# Side-chain preferences of a minibinder against a flavodoxin-like protein

The target is a flavodoxin-like domain-containing protein from Spirochaetota.

Target sequence: MKVCVLYAPATKENGKIKEIANSLSEGIASQGHQVDVFDMSLENGKIVSYYDYLVVGTETNTFFGGKIPPVVASFLKSAGSISGKRCLAFVTKGGVRSMKTLQALMKTMESEGMYLKKSELITKSDYAKAVGKHLKVSI

Starting binder sequence: NEMEEELEKVGFTSSTAHYLYQLMLALYEKNGKKAEEILKEWKEVIKSGDKKKMKALEKKLEKLLENQ

This is the structural model for those sequences.
Amino acid sequence: MKVCVLYAPATKENGKIKEIANSLSEGIASQGHQVDVFDMSLENGKIVSYYDYLVVGTETNTFFGGKIPPVVASFLKSAGSISGKRCLAFVTKGGVRSMKTLQALMKTMESEGMYLKKSELITKSDYAKAVGKHLKVSI
Amino acid sequence: NEMEEELEKVGFTSSTAHYLYQLMLALYEKNGKKAEEILKEWKEVIKSGDKKKMKALEKKLEKLLENQ
């Protein structure tokens, strides 16, 4: 299967969420899937309709957990035909603010017609790798 | 995991159903006894697909998580 992991940092720095996205990608690839990873804030007009499964993630803002970077919505709107696409939503960091961020992310993905199969709060790279290793891409 | 099985039975999971799942996971971590008391209600609400009941349960769970 072909999988795309898309992430959007809350700031210009690609620190923690990039590590988590890469570890998640490693876990998915260990199943034998082909996995590509992109920072949504660095892409313009990228088409992802040919992937079988999409992973979309972002970070919790330290003050406002109910908001996500605007680039997520703009990327997905221009990403080609993604309605009905099976997907995983993830947010880095735990706690109530991160749950609100995850809710906002999932609502954005759902508004594009994406088919939410799984959601995760991920704070550590070893957990990210485990999530990827057990992710059911084919169903 | 019983909660994952209930989501699969719905067939098409919505952002609201996934959020309710995450709220239950958080409640289990904070107060497992209270989470077990609510589990039957949660299953019934998820299965119903009733948006009003889902919103009511969402608010109930958020309040429980705030009260420590």
């Amino acid at each position: 299967m072909k999988v795309c992991v898309l992430y959007a940092p809350a700031t210009k720095e690609n620190g923690k969420i990039k590590e988590i996205a890469n570890s998640l990608s490693e876990g998915i690839a260990s199943q034998g899937h082909q996995v590509d990873v992109f920072d949504m804030s660095l892409e313009n007009g990228k088409i992802v309709s040919y992937y079988d499964y999409l992973v979309v993630g972002t970070e919790t803002n330290t003050f406002f957990g109910g908001k996500i970077p605007p680039v997520v919505a703009s990327f997905l709107k221009s990403a080609g035909s993604i309605s009905g696409k099976r997907c995983l939503a993830f947010v880095t960091k735990g706690g109530v603010r991160s749950m609100k961020t995850l809710q906002a992310l999932m609502k954005t993905m759902e508004s594009e017609g994406m088919y939410l199969k799984k959601s995760e709060l991920i704070t550590k790279s070893d957990y990210a790798k485990a999530v990827g290793k057990h992710l059911k891409v084919s169903i | 995991n019983e909660m994952e099985e209930e989501l699969e039975k719905v067939g098409f999971t919505s952002s609201t159903a996934h959020y309710l799942y995450q709220l239950m996971l958080a409640l289990y971590e904070k107060n497992g006894k209270k989470a077990e008391e609510i589990l039957k209600e949660w299953k019934e609400v998820i299965k119903s697909g009733d948006k009003k009941k889902m919103k009511a349960l969402e608010k109930k769970l958020e309040k429980l998580l705030e009260n420590q």

All structures and outcomes described here are computed predictions, and none has been measured in an experiment.

## The first helix, its loop and the central helix

The first variant combines M to F at position 3 with E to K at position 4, both in the binder's first helix. M3 has no stable contact with the target, while E4 forms a salt bridge with target K118. The modelled interaction gets much weaker, and the starting design remains the current lead. No reliable bound arrangement emerges. Lysine may give up the salt bridge without finding another partner, but its effect cannot be separated from that of the phenylalanine.

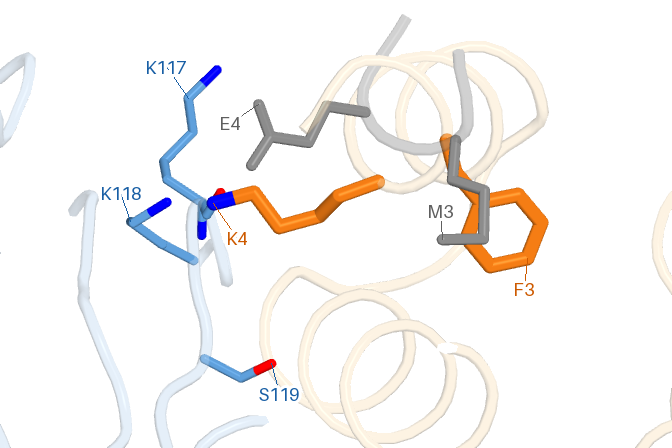
M to F at position 3 and E to K at position 4, laid onto the earlier pose near target K117, K118 and S119, with old side chains gray, new ones orange and target residues blue. The close-ups each come from a single predicted structure, whose polar contacts are dashed; the text goes by what most predictions agree on, which may be fewer bonds.

In the binder's second, central helix, H to Y at position 18 is paired with A to I at position 26. H18 lies against target M106, L116, K117 and K118 and hydrogen bonds to the L116 backbone, while A26 touches target M99. The pair is predicted to be very harmful and is dropped. The binder cannot be placed with confidence, possibly because tyrosine is too long to reproduce the histidine's backbone bond.

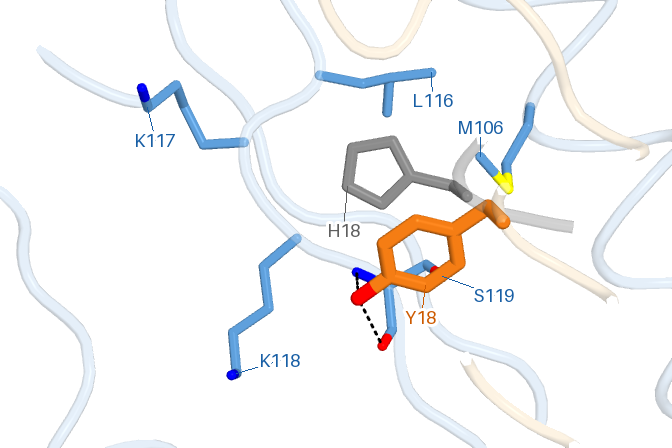
H to Y at position 18, beside target M106 and L116 through S119.

The edit G to P at position 11 falls in the loop between these helices, where glycine only grazes target Y115. The modelled interaction gets stronger, making this variant the current lead. Proline touches Y115 just as lightly, while binder S15 gains packing against target E110 and binder A26 loses its contact with target M99. Since proline restricts the backbone, the benefit may come from a stiffer loop ahead of the central helix.

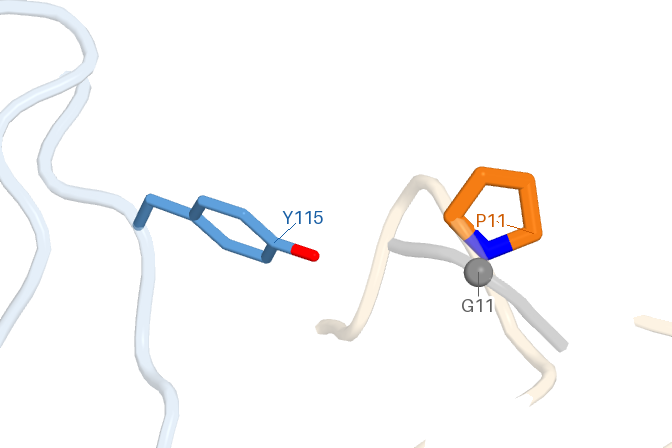
G to P at position 11, next to target Y115.

The next variant carries E to D at position 8 and L to T at position 23. In the first helix E8 brushes target K136, and in the central helix L23 rests on target M99. The edits are predicted to be harmless but bring no gain, so neither is kept. D8 has no lasting contact, and T23 still reaches M99, which suggests that a smaller side chain can serve there.

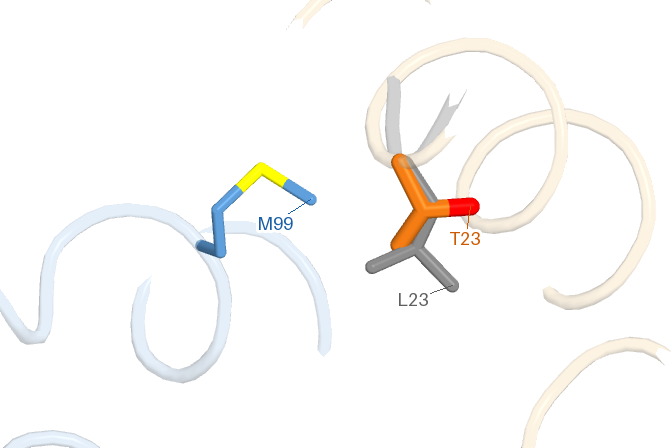
L to T at position 23, against target M99.

## The meeting of the target's helix and strand

Along the central helix, Q to H at position 22 accompanies A to Y at position 26. Q22 touches target M99 and L102 and hydrogen bonds to both the backbone and side chain of target S119, whereas A26 now lacks a steady partner. Together the edits are predicted to be helpful, and both enter the current lead.

H22 preserves the glutamine's contacts and adds packing against target S119 and E120, while Y26 covers target G95, V96 and M99. Binder H18 gains a hydrogen bond to S119 but leaves target K117, and binder S15 loses its packing on target E110. The two rings probably bury more surface, although neither can be credited alone.

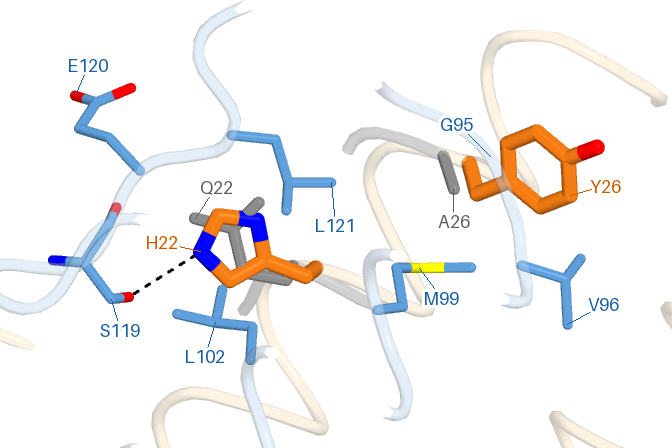
Q to H at position 22 and A to Y at position 26, with target G95, V96, M99, L102, S119 and E120.

Another variant joins T to S at position 13 with Y to E at position 26. The loop residue T13 skims target Y115 and L116, and Y26 lies over target G95, V96 and M99. The modelled interaction is essentially unchanged, and the current lead stands. S13 packs against Y115 and bonds to the L116 backbone, while E26 retains only M99. Either the tyrosine's wider coverage matters little, or the new loop contacts offset its loss.

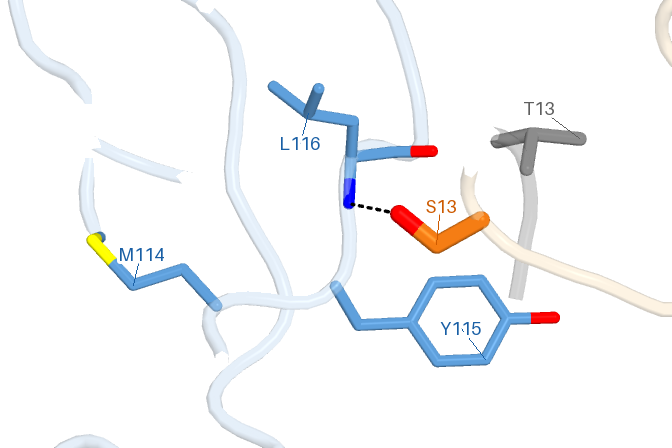
T to S at position 13, near target M114, Y115 and L116.

A single edit, H to R at position 22, replaces the ring that sits among target M99, L102, S119 and E120 and hydrogen bonds to S119. This weakens the modelled interaction, so histidine stays. Arginine gains a salt bridge with E120 and reaches target L121, but bonds only to the backbone of S119. A close fit to that serine appears to be worth more than an added charge pair.

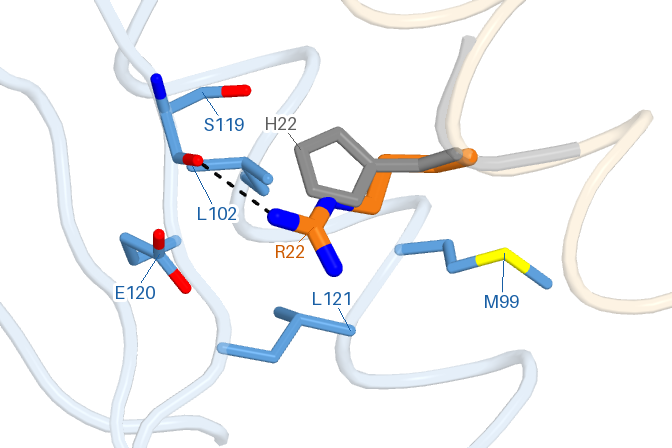
H to R at position 22, among target M99, L102, S119, E120 and L121.

V to L at position 10 is combined with E to Q at position 62. V10, in the loop, makes no consistent target contact, while E62, in the fourth helix, forms a salt bridge with target K100. The combination is predicted to be harmful and is set aside. Neither new residue holds a contact with the target. Removing the charge opposite K100 is the likelier cause, though leucine could also disturb the loop.

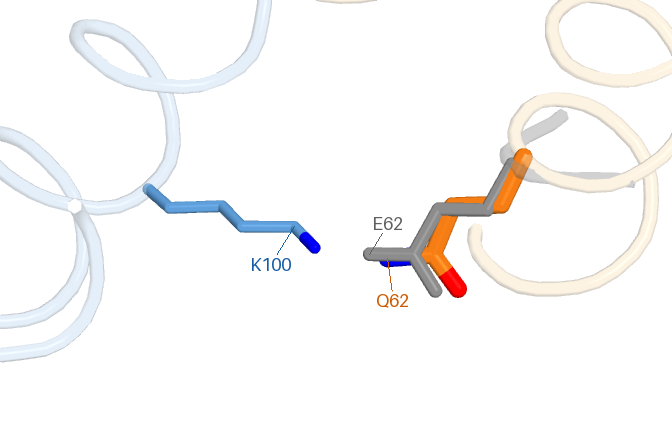
E to Q at position 62, opposite target K100.

Two neighbours shrink with H to N at position 22 and L to A at position 23. H22 spans target M99, L102, S119 and E120, and L23 adds further cover on M99. A large weakening of the modelled interaction follows, and the current lead is retained. N22 keeps just a hydrogen bond to S119, and A23 scarcely reaches M99. The shorter side chains probably leave this partly hydrophobic surface underpacked.

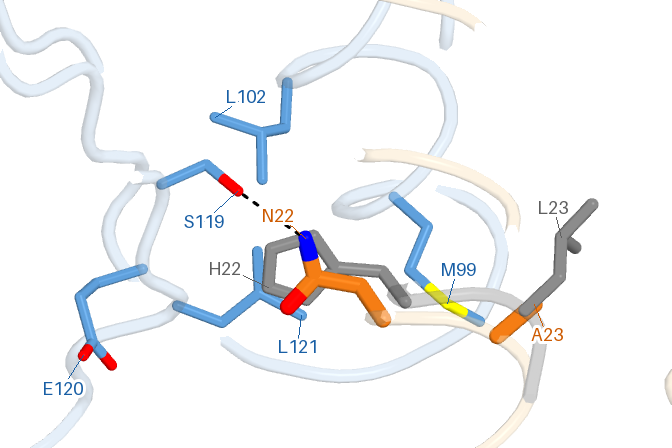
H to N at position 22 and L to A at position 23, with target M99, L102 and S119.

## The start of the central helix

E to K at position 8 comes with S to T at position 15. E8 lightly touches target K136, while S15 nestles against target M106 and K107 and hydrogen bonds to target E110 through both its backbone and its hydroxyl. The modelled interaction gets weaker, and the edits are discarded. T15 keeps these contacts and adds a bond to the M106 backbone, but binder H18 loses its bond to the backbone of target L116. The extra methyl group may nudge the helix, and K8 may be repelled by nearby K136.

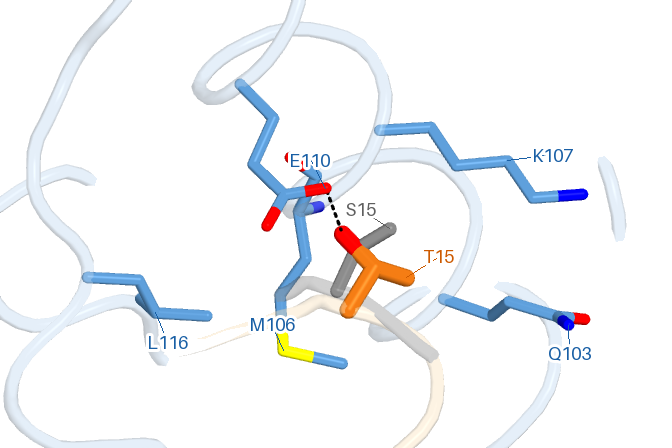
S to T at position 15, beside target M106, K107 and E110.

The following variant makes the edits S to D at position 15 and H to F at position 18. The old residues hydrogen bond to the target, S15 with E110 and H18 with L116 and S119. This variant is predicted to be severely harmful and is not adopted. With no dependable model of the complex, the explanation rests on chemistry: aspartate would face another negative charge in E110, and a phenyl ring cannot replace histidine's hydrogen bonds.

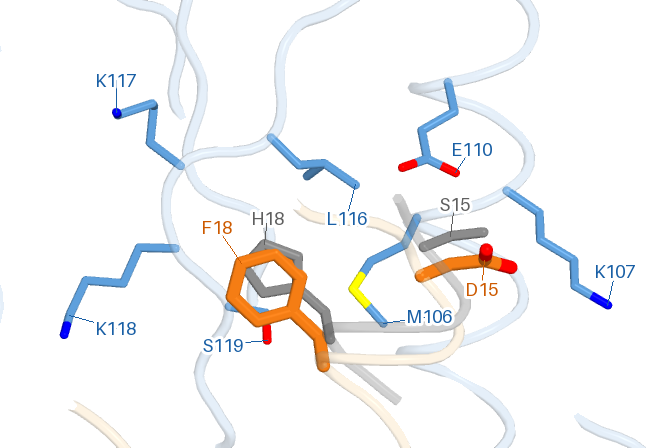
S to D at position 15 and H to F at position 18, with target M106, E110, L116 and S119.

On its own, S to K at position 15 replaces the serine lying against target M106 and K107 and bonded to target E110. The modelled interaction becomes far weaker, so serine remains. Lysine packs against all three and keeps the backbone bond to E110, yet forms no salt bridge with it. The side-chain hydrogen bond disappears, as does the bond from binder H18 to target L116. A small hydroxyl group seems to suit this site better than a complementary charge.

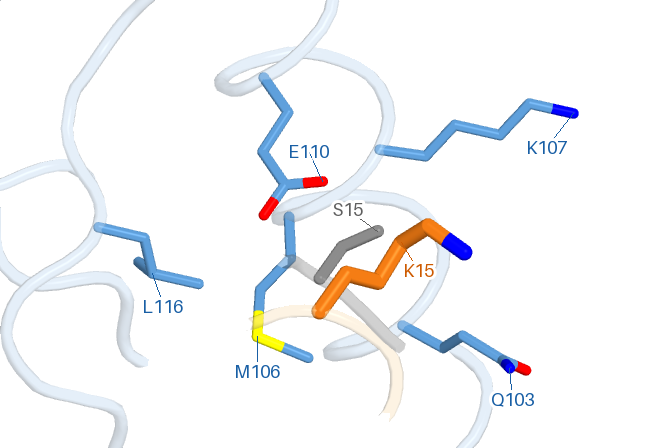
S to K at position 15, near target M106, K107, E110 and L116.

S to T at position 15 is next coupled with Y to G at position 19. S15 bonds to target E110, and Y19, one turn along, leans on target M99 and Q103. The edits are predicted to do considerable harm and are left behind. The binder's placement is too uncertain to assign contacts. Glycine removes the aromatic surface and tends to destabilize helices, which plausibly adds to any cost of threonine.

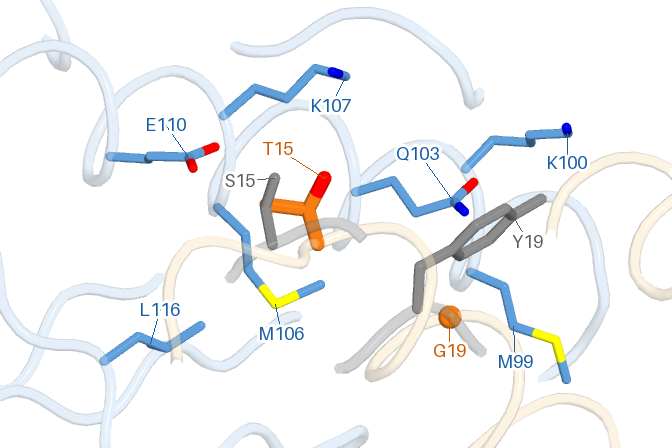
S to T at position 15 and Y to G at position 19, with target M99, Q103, M106 and E110.

The same sites receive S to I at position 15 and Y to N at position 19, replacing the hydroxyl at target E110 and the ring on target M99 and Q103. The modelled interaction weakens sharply, leaving the current lead in place. I15 packs without hydrogen bonding to E110, and N19 touches only Q103. Binder H18 and E58 also lose their bonds to target L116 and Q103, respectively, suggesting that the disturbance spreads beyond the edited sites.

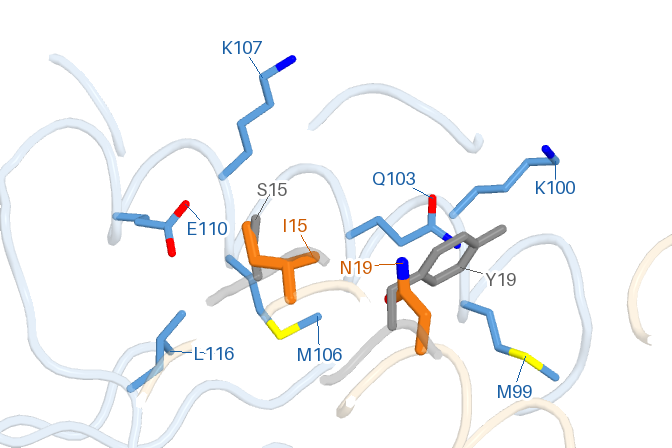
S to I at position 15 and Y to N at position 19, facing target M99, Q103, K107 and E110.

## The helical face and its charged flanks

Y to R at position 19 is made alongside L to M at position 23. Both old residues contact target M99, and Y19 also meets target Q103. The pair is predicted to be strongly harmful and is not carried forward. The packing partners persist, but R19 brings a positive charge close to target K100. Binder E62 loses its salt bridge with that lysine, and binder H18 its bond to target L116. Unfavorable electrostatics is a reasonable explanation, though methionine may contribute.

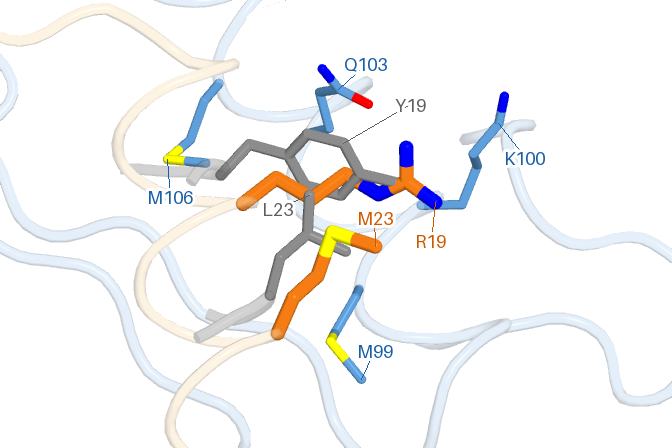
Y to R at position 19 and L to M at position 23, with target M99, K100, Q103 and M106.

E to R at position 4 is paired with I to L at position 38. E4 forms the salt bridge with target K118, while I38, in the third helix, has no regular target contact. The modelled interaction gets stronger, and this variant becomes the current lead. Although close to the like charge of K118, R4 makes a salt bridge with target E120 and a hydrogen bond to target Y127. L38 finds no steady partner, binder T13 settles against target Y115, and binder E58 loses its bond to target Q103.

Arginine's long, branched side chain may reach partners that the earlier lysine could not. Each came with a second edit, however, so the comparison is only suggestive.

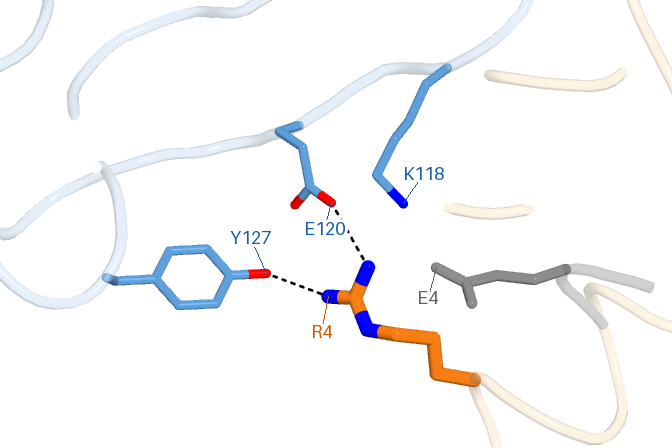
E to R at position 4, with the old binder laid onto the new pose beside target K118, E120 and Y127.

Y to E at position 19 accompanies E to S at position 58. In the current lead, Y19 packs against target M99 and Q103 and hydrogen bonds to target K100, while E58 only grazes Q103. The edits are predicted to be harmful, and neither is retained. E19 touches and bonds to Q103 but gives up M99 and K100, and S58 has no persistent contact. Since E58 was already marginal, loss of the aromatic ring is the more probable cause.

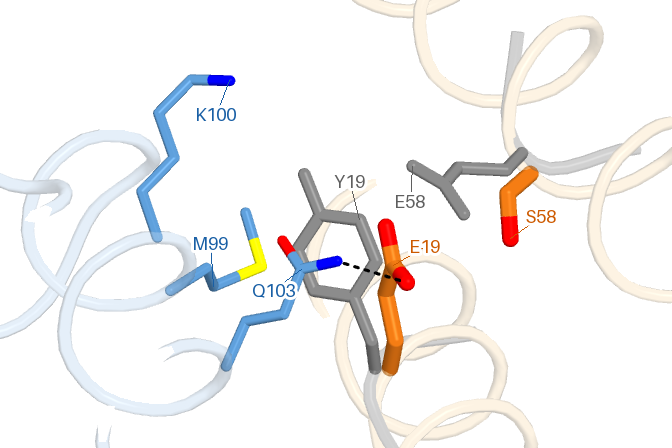
Y to E at position 19 and E to S at position 58, near target M99, K100 and Q103.

R to Y at position 4 and E to W at position 62 exchange charges for aromatic rings. R4 engages target E120 and Y127, and E62 pairs with target K100. The modelled interaction gets much weaker, and the variant is rejected. Y4 makes no stable contact, while W62 lies against target V96 and K100. That packing apparently fails to compensate for the lost salt bridges.

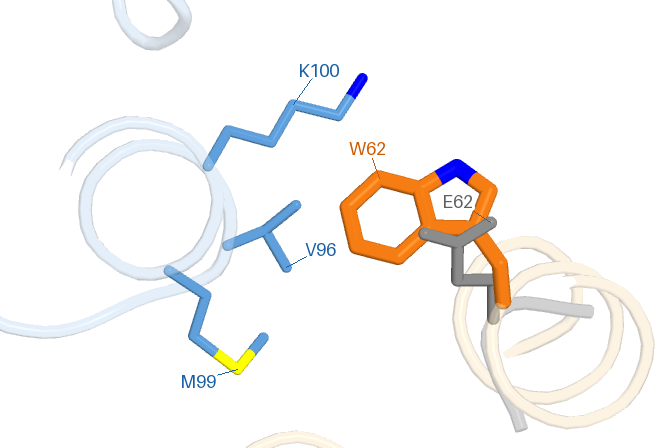
E to W at position 62, with target V96, M99 and K100.

## The interface as a whole

The best design carries E to R at position 4, G to P at position 11, Q to H at position 22, A to Y at position 26 and I to L at position 38. Its interface is predicted with confidence, and its modelled interaction is far stronger than that of the starting design.

Final binder sequence: NEMREELEKVPFTSSTAHYLYHLMLYLYEKNGKKAEELLKEWKEVIKSGDKKKMKALEKKLEKLLENQ

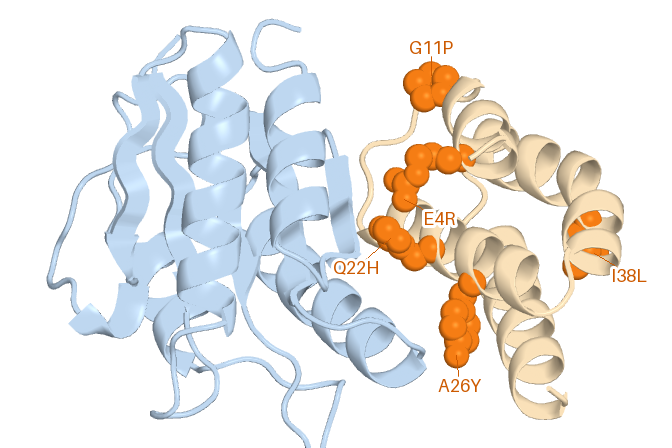
The final complex, with the target pale blue, the binder pale orange and side chains that differ from the start as orange spheres.

The predictions favor a central helix with closely fitted polar residues at binder positions 15, 18 and 22. Serine at 15 bonds to target E110, while histidines at 18 and 22 pack between the target's helix and strand and bond to target L116 and S119. Single edits support serine over lysine at 15 and histidine over arginine at 22, whereas the case for H18 rests on paired edits and on the repeated loss of its backbone bond in poorer variants.

Around target M99, the predictions favor tyrosine at binder position 19 and enough bulk at 23 to maintain contact. Tyrosine at 26 extends this patch, though that position appears more tolerant. Proline is preferred at loop position 11, and the flanks do best with arginine at 4, reaching target E120 and Y127, and glutamate at 62, opposite target K100. The predictions argue against enlarging position 15, removing side-chain hydrogen bonding at 18, placing small or charged residues at 19, shortening 22 and 23 together, and trading the flanking salt bridges for neutral or aromatic side chains.